# Substitutions at the interface of a minibinder and a yeast RNA recognition motif protein

The target was an RNA recognition motif domain-containing protein from Saccharomycetaceae, with the sequence: MSSKVIGSVLNRLKGGKVVGTKLEPSVRATNGATALKYRSYNASLEIEDFQSILPEKTFAVSSGTKEPVGFELIKSRDPRFFQFKDYYVLLFKDEKLLKEYYQATQLARIHKVRVKFTPLPSGQRSEHVYSHYVENLEAAFESSRMYTEQYKKKRPFDQETFDLAQLQQRVRPIEERSALVWNLPPEMRSHNLMDRFWFYDIKHCFKLYWDDSIGKTLYYVAFNDRNDCMKFKRNFHGVYFDDDPKWKLLVETLH

The starting design was a 65-residue minibinder: MTLSFKEALKLAKEGKFTDEVVRSAAALHRNGEITDDQVEEIIDSVYSTASFEDIQALRRLVFRN

Here is the predicted structure of the unmutated complex.
């Protein structure tokens, strides 16, 4: 008889937790996985939200909530249009850490919503796409021309040099000063937008996407100051442009 | 004509994100032949060339958004 099987049973009994082992059919679905996908429409989740659902013993942090323990978090954004893709990816160093987290959180809730994690064999594609997102957003913050040149490049992914924490630190000041704006009138041009919103210190802006047939427009707006970016969203999200009910502005900050 | 996942992904990686690829991916997913993540793999391979509308059309057919 394998000692691994006996050890697994004893751990459940020794832990003192009520574990419905016969009612936990999905743990085996994590075999071979090192990433978890979490679908959510809430674009405001942070790594702390995923850490806070762990039992106290597995959430031991020497300095509070500064660094993730056992996993890293990607907020998945479209690498060309920068929109939130309605999911997060949790990256684990190995399958064992993933299984421990997955099992410990099966009945957990984030903001009163029961979690449902989907195991992925690896996070490599998410890492690759995130690297492109960072590079494309950096280019967009510099200029519309650099953005257009950057996103069209074919770029091989080097997993050995991928460092999520470094990429996140690098892009965070840009995300704090970046916003997406839907539903400005199609006749608006960048200089009109900057004149209309003169009170905000806008670095530059340009259209990421527009469709003449339905008049749908998506703008990227870069701010010189993160406070202006935050105020812009607070003041204009859900507001009708020029009080015209046709043009309800939707603002998404990237932070 | 309904493409296989391998054919759809190959065409997508070649920059050929056509209505045929979109309909095939949606049909394969509807039939349970490919996963949500495999649909995302196709989308991720075409983000630099595909139109916003085509990507969103596929997402709506698959994810009901």
């Amino acid at each position: 008889m394998s000692s691994k099987v006996i050890g697994s049973v004893l751990n459940r009994l020794k832990g003192g937790k009520v574990v419905g082992t016969k009612l936990e059919p999905s743990v085996r679905a994590t075999n071979g996985a090192t990433a978890l996908k979490y679908r959510s429409y809430n674009a405001s989740l942070e790594i702390e939200d995923f850490q806070s659902i762990l039992p106290e013993k597995t959430f031991a942090v020497s300095s509070g909530t500064k660094e993730p323990v056992g996993f890293e978090l990607i907020k998945s954004r479209d690498p060309r249009f920068f929109q939130f893709k309605d999911y997060y990816v949790l990256l684990f160093k190995d399958e064992k850490l993933l299984k421990e987290y997955y099992q410990a959180t099966q009945l957990a809730r984030i903001h009163k919503v029961r979690v449902k994690f989907t195991p992925l064999p690896s996070g490599q594609r998410s890492e690759h796409v995130y690297s492109h997102y960072v590079e494309n957003l950096e280019a967009a913050f510099e200029s519309s021309r650099m953005y257009t040149e950057q996103y069209k490049k074919k770029r091989p992914f080097d997993q050995e040099t991928f460092d999520l924490a470094q990429l996140q630190q690098r892009v965070r000041p840009i995300e704090e000063r970046s916003a997406l704006v839907w539903n400005l009138p199609p006749e608006m041009r960048s200089h009109n937008l900057m004149d209309r919103f003169w009170f905000y210190d806008i670095k530059h802006c340009f259209k990421l996407y527009w469709d003449d047939s339905i008049g749908k427009t998506l703008y990227y707006v870069a701010f010189n100051d993160r406070n202006d970016c935050m105020k812009f969203k607070r003041n204009f999200h859900g507001v009708y442009f020029d009080d015209d009910p046709k043009w309800k502005l939707l603002v998404e900050t990237l932070h | 004509m309904t493409l296989s996942f391998k054919e759809a992904l190959k065409l997508a990686k070649e920059g050929k994100f056509t209505d045929e690829v979109v309909r095939s991916a949606a049909a394969l997913h509807r039939n349970g032949e490919i996963t949500d993540d495999q649909v995302e793999e196709i989308i991720d391979s075409v983000y630099s060339t595909a139109s916003f509308e085509d990507i969103q059309a596929l997402r709506r057919l698959v994810f009901r958004n």

The target site combined basic residues (Lys37, Arg39, Lys85, Arg125), a loop bearing Pro79, Arg80 and Phe81, a helix carrying His132, and the aromatic strand residues Trp182 and Tyr209. The binder faced it with helix 3, helix 4 and the loop between them. All structures and effects on binding described here were computed, and none was measured. Each trial was compared with the current lead, initially the starting design.

## The connecting loop and its flanking helices

The first trial, Y47A/F52W, was expected to reduce affinity greatly. Binder Tyr47, in the loop, had rested against target Pro79, Arg80 and His132 and hydrogen-bonded to His132 and Arg155, while Phe52 in helix 4 lay against target Phe81, Trp182 and Tyr209. The variant could not be placed reliably. Either losing one ring or enlarging the other could have been responsible.

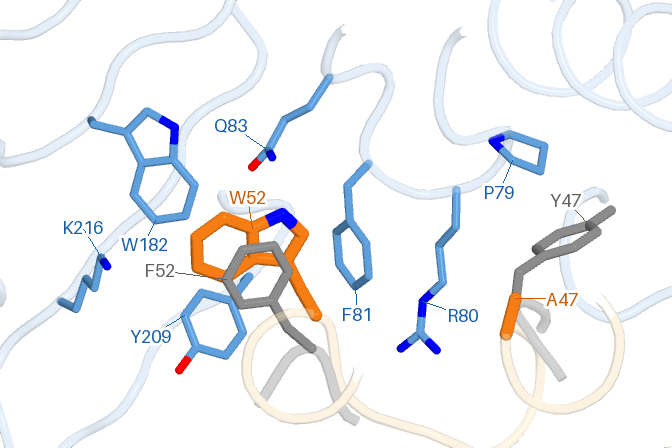
Y47A/F52W overlaid on the earlier pose near target Pro79, Arg80, Phe81, Trp182 and Tyr209, with old side chains gray, new ones orange and target residues blue. Each close-up shows one of several predicted models, with close polar atoms joined by dashes; the text follows the consensus of the predictions, so the two can differ.

With Y47P/F63L, predicted binding was also much weaker, and no dependable complex emerged. Proline removed the binder's Tyr47 ring and constrained the loop, while leucine replaced the helix 4 phenylalanine that had leaned on target Arg39. Their effects could not be separated.

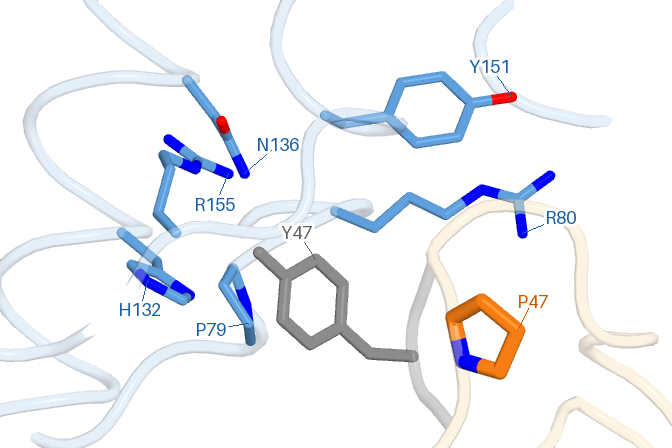
Y47P overlaid on the earlier pose, beside target Pro79, Arg80, His132 and Arg155.

D37E/S48G brought a large drop in predicted affinity. Binder Asp37, in helix 3, had contacted target Leu120 and held Arg125 through a salt bridge and a backbone hydrogen bond, and Ser48 in the loop had touched target Tyr151. A longer acid or a more flexible loop might explain why the binding mode became uncertain.

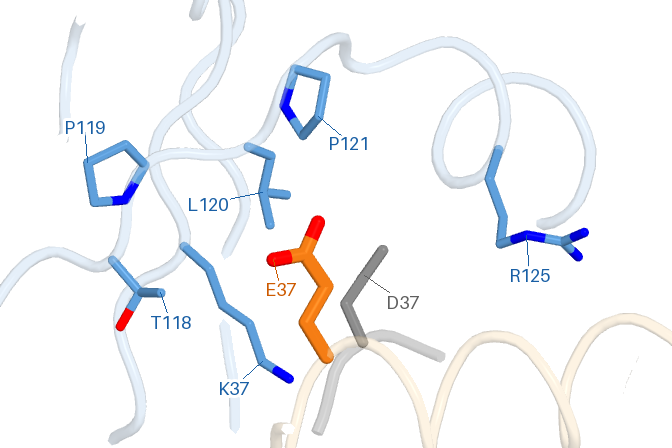
D37E with target Lys37, Leu120 and Arg125.

## Helix 4 and the loop before it

E53T was expected to enhance affinity, and it became the current lead. Binder Glu53 in helix 4 had packed against and hydrogen-bonded to target Tyr209, but its negative charge lay close to target Asp211. Threonine gave up the packing and kept the hydrogen bond with a neutral hydroxyl, so the gain plausibly came from relieving repulsion.

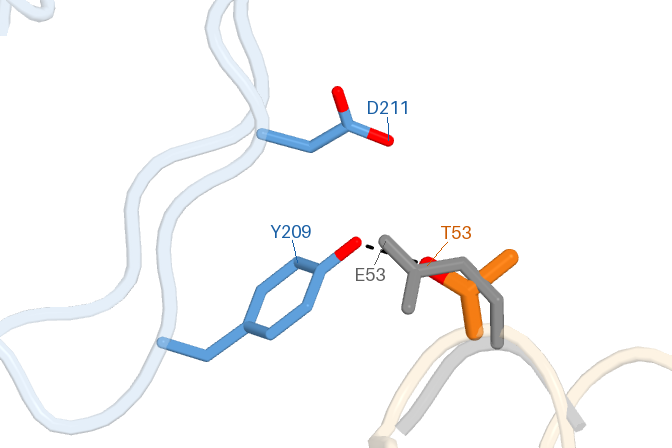
E53T with target Tyr209 and Asp211.

Predicted binding was far weaker for S48Y. In the current lead, binder Ser48 touched target Tyr151 and hydrogen-bonded through its backbone to Arg80. The variant had no well-defined position on the target, suggesting that this part of the loop could not accommodate a bulky ring.

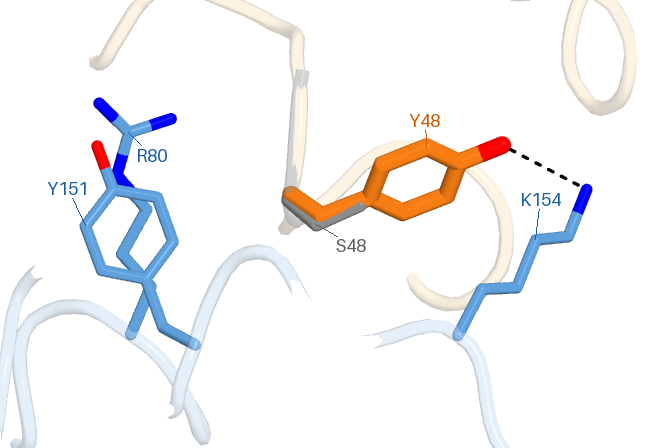
S48Y with target Arg80, Tyr151 and Lys154.

Y47T was expected to reduce affinity sharply, and it gave no trustworthy complex. Binder Tyr47 had covered target Pro79 and Arg80 and hydrogen-bonded to His132. Threonine retained a hydroxyl, but probably lacked the reach and surface to replace the ring.

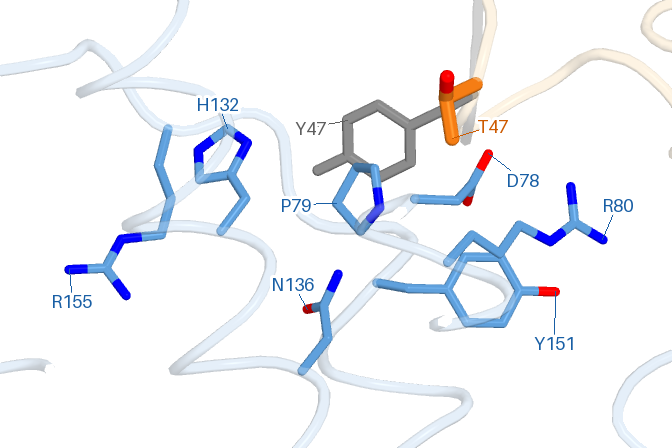
Y47T with target Pro79, Arg80 and His132.

## Helix 3 and the aromatic patch

The chemically conservative E41D made predicted binding much weaker. Binder Glu41 in helix 3 had lain against target Arg125, and with aspartate the complex could not be modelled with confidence. As the charge was unchanged, the shorter side chain or its lower helix propensity may have mattered.

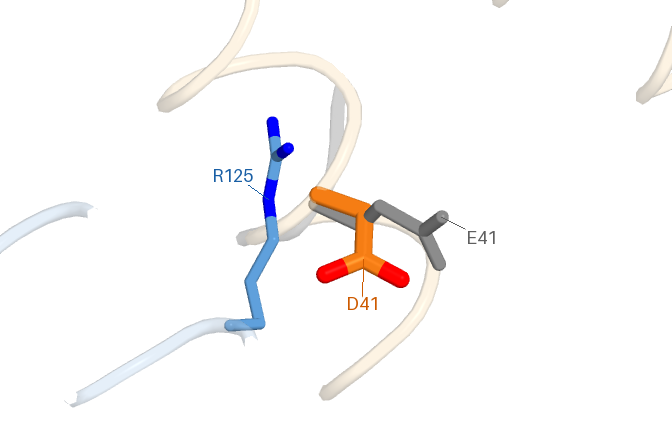
E41D beside target Arg125.

For V46S/F52Y, predicted binding was stronger, and both substitutions were carried forward. Binder position 46, at the end of helix 3, made no persistent target contact as either valine or serine. Tyr52 met the same target residues as Phe52 had: Phe81, Gln83, Trp182 and Tyr209. The contacts therefore did not explain the gain, and neither substitution could be credited alone.

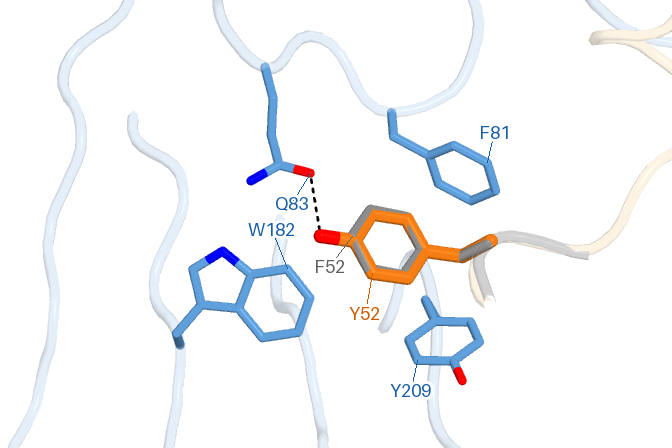
F52Y among target Phe81, Gln83, Trp182 and Tyr209.

E40L was expected to reduce affinity substantially. Binder Glu40 in helix 3 had packed against target Tyr87, which leucine might also have done, yet no reliable arrangement was found. A hydrocarbon side chain was probably ill suited to the basic target residues around that ring.

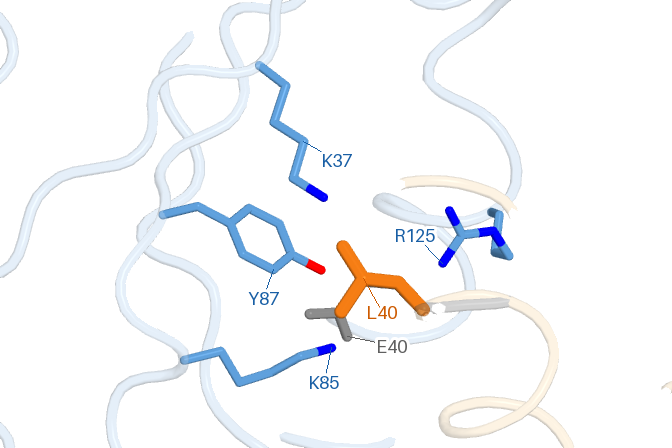
E40L overlaid on the earlier pose, near target Lys37, Lys85, Tyr87 and Arg125.

At the same position, E40D strengthened predicted binding and was adopted into the current lead. Binder Asp40 kept the contact with target Tyr87 and formed salt bridges with Lys37 and Arg39, suggesting that the shorter acid placed its charge better. Elsewhere, binder Tyr47 lost its packing and backbone hydrogen bond with target Arg80, a cost the new ion pairs apparently outweighed.

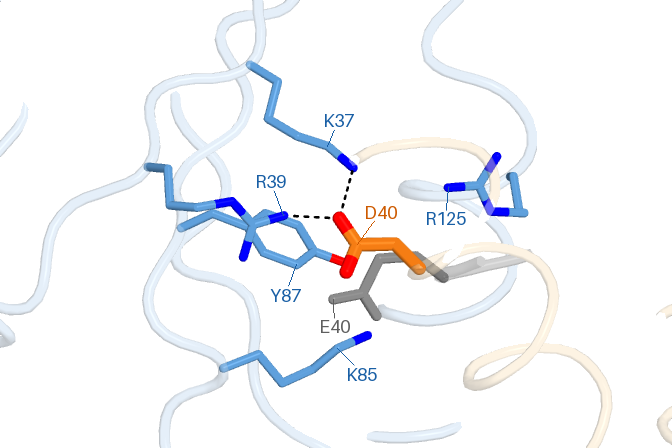
E40D with target Lys37, Arg39 and Tyr87.

## Rings and charges along the interface

Y47I was expected to reduce affinity. Like tyrosine, the binder's isoleucine lay against target Pro79 and His132, but it could not hydrogen-bond to the histidine. Together with Y47T, this suggested that the position benefited from both a large packing surface and a far-reaching hydroxyl.

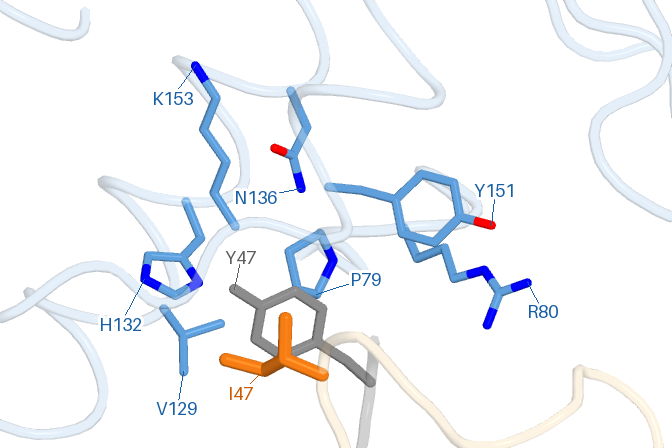
Y47I with target Pro79, Arg80 and His132.

Predicted binding was weaker with E41R. The binder's new arginine still packed against target Arg125, so the contacts alone did not account for the loss. A positive charge beside Arg125 was plausibly unfavorable, and the earlier E41D result implied that glutamate offered a suitable length as well as a suitable charge.

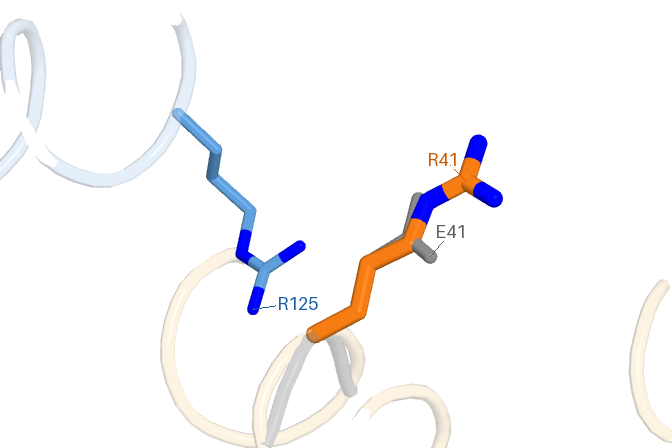
E41R beside target Arg125.

F63A lowered predicted affinity. Binder Phe63, near the end of helix 4, had packed against target Arg39 and made a backbone hydrogen bond to Tyr41, whereas alanine only grazed Tyr41. Aromatic rings pack well against arginine, and this contact may have steadied the end of the helix.

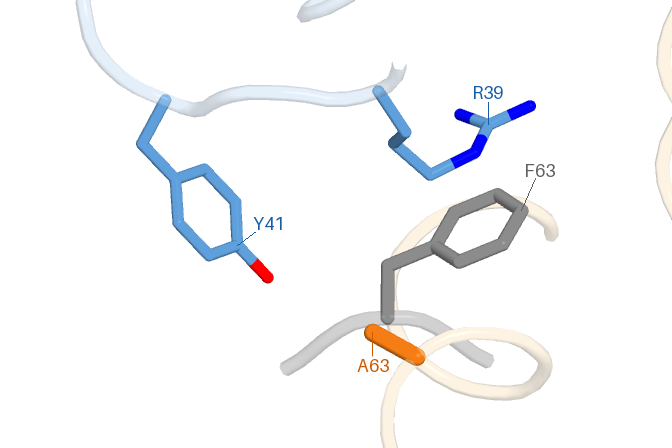
F63A with target Arg39 and Tyr41.

E41P/S51L was expected to weaken binding severely, and it left the complex unresolved. Proline removed binder Glu41's contact with target Arg125 and could have distorted helix 3. Leucine added bulk at binder Ser51, a loop residue that had only brushed target Phe81 and Tyr209. Position 41 had already proved sensitive, but the share of each substitution remained unknown.

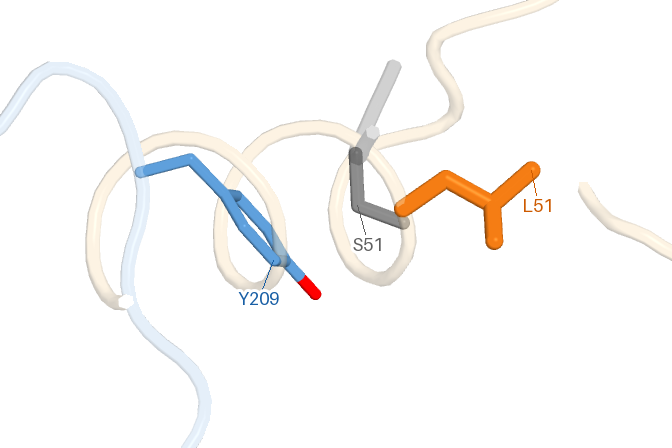
S51L overlaid on the earlier pose, beside target Tyr209.

With D37W, predicted binding was far weaker. Binder Asp37 had formed salt bridges with target Lys37 and Arg125 and touched Leu120. Tryptophan packed against all of these and Tyr87, and backbone hydrogen bonds appeared from binder Trp37 to target Arg125 and from binder Tyr47 to target Arg80. However, the salt bridges of position 37 vanished, as did the bridge from binder Asp40 to target Arg39 and the packing of binder Arg59 on target Lys85. Broader contact apparently could not replace charge pairing.

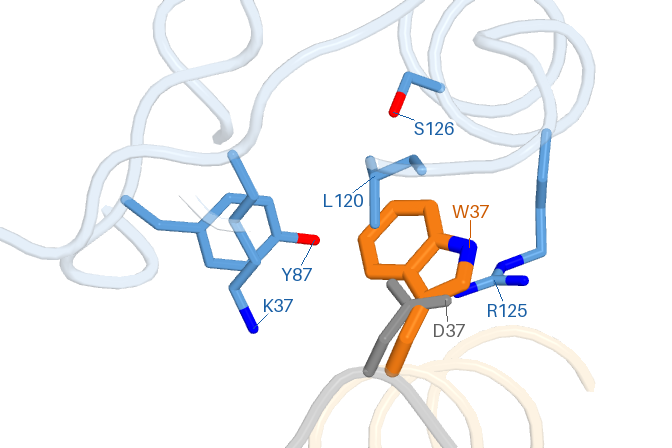
D37W with target Lys37, Tyr87, Leu120 and Arg125.

## The interface as a whole

The best design combined E40D, V46S, F52Y and E53T. Its interface was modelled with confidence, and its predicted binding was much stronger than that of the starting design. Its sequence was: MTLSFKEALKLAKEGKFTDEVVRSAAALHRNGEITDDQVDEIIDSSYSTASYTDIQALRRLVFRN

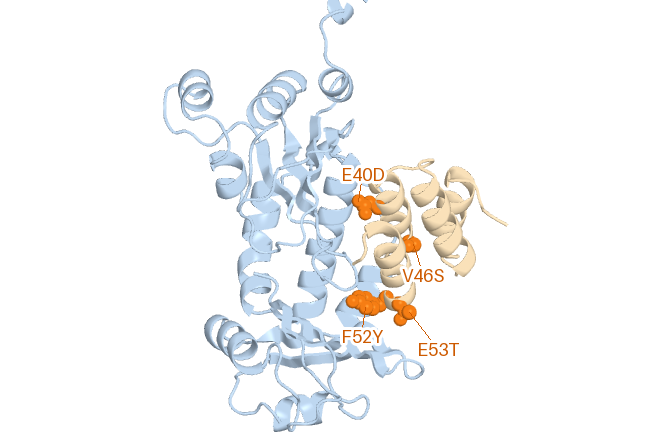
The final complex, with the target pale blue, the binder pale orange and side chains that differ from the start as orange spheres.

The predictions favored an acidic face on binder helix 3, with each side chain matched in length to its surroundings: Asp37 against target Lys37 and Arg125, Asp40 against Lys37 and Arg39, and Glu41 alongside Arg125. Binder Asp44 paired with target Lys85 and Arg125, and binder Arg59 with target Asp86, although neither was varied.

In the loop, they favored binder Tyr47 against target Pro79 and His132, and a small serine at position 48, whose backbone, like that of Ala50, bonded to target Arg80. On helix 4, they favored a neutral hydrogen-bonding residue at 53 for target Tyr209 and an aromatic ring at 63 for target Arg39. Binder Tyr52 occupied the patch of target Phe81, Trp182 and Tyr209, though its advantage was seen only together with Ser46.

The predictions argued against hydrophobic replacements for the binder's acids at 37 and 40, a shorter or positive side chain at 41, smaller residues at 47 or 63, bulk at 48, and a negative charge near target Asp211.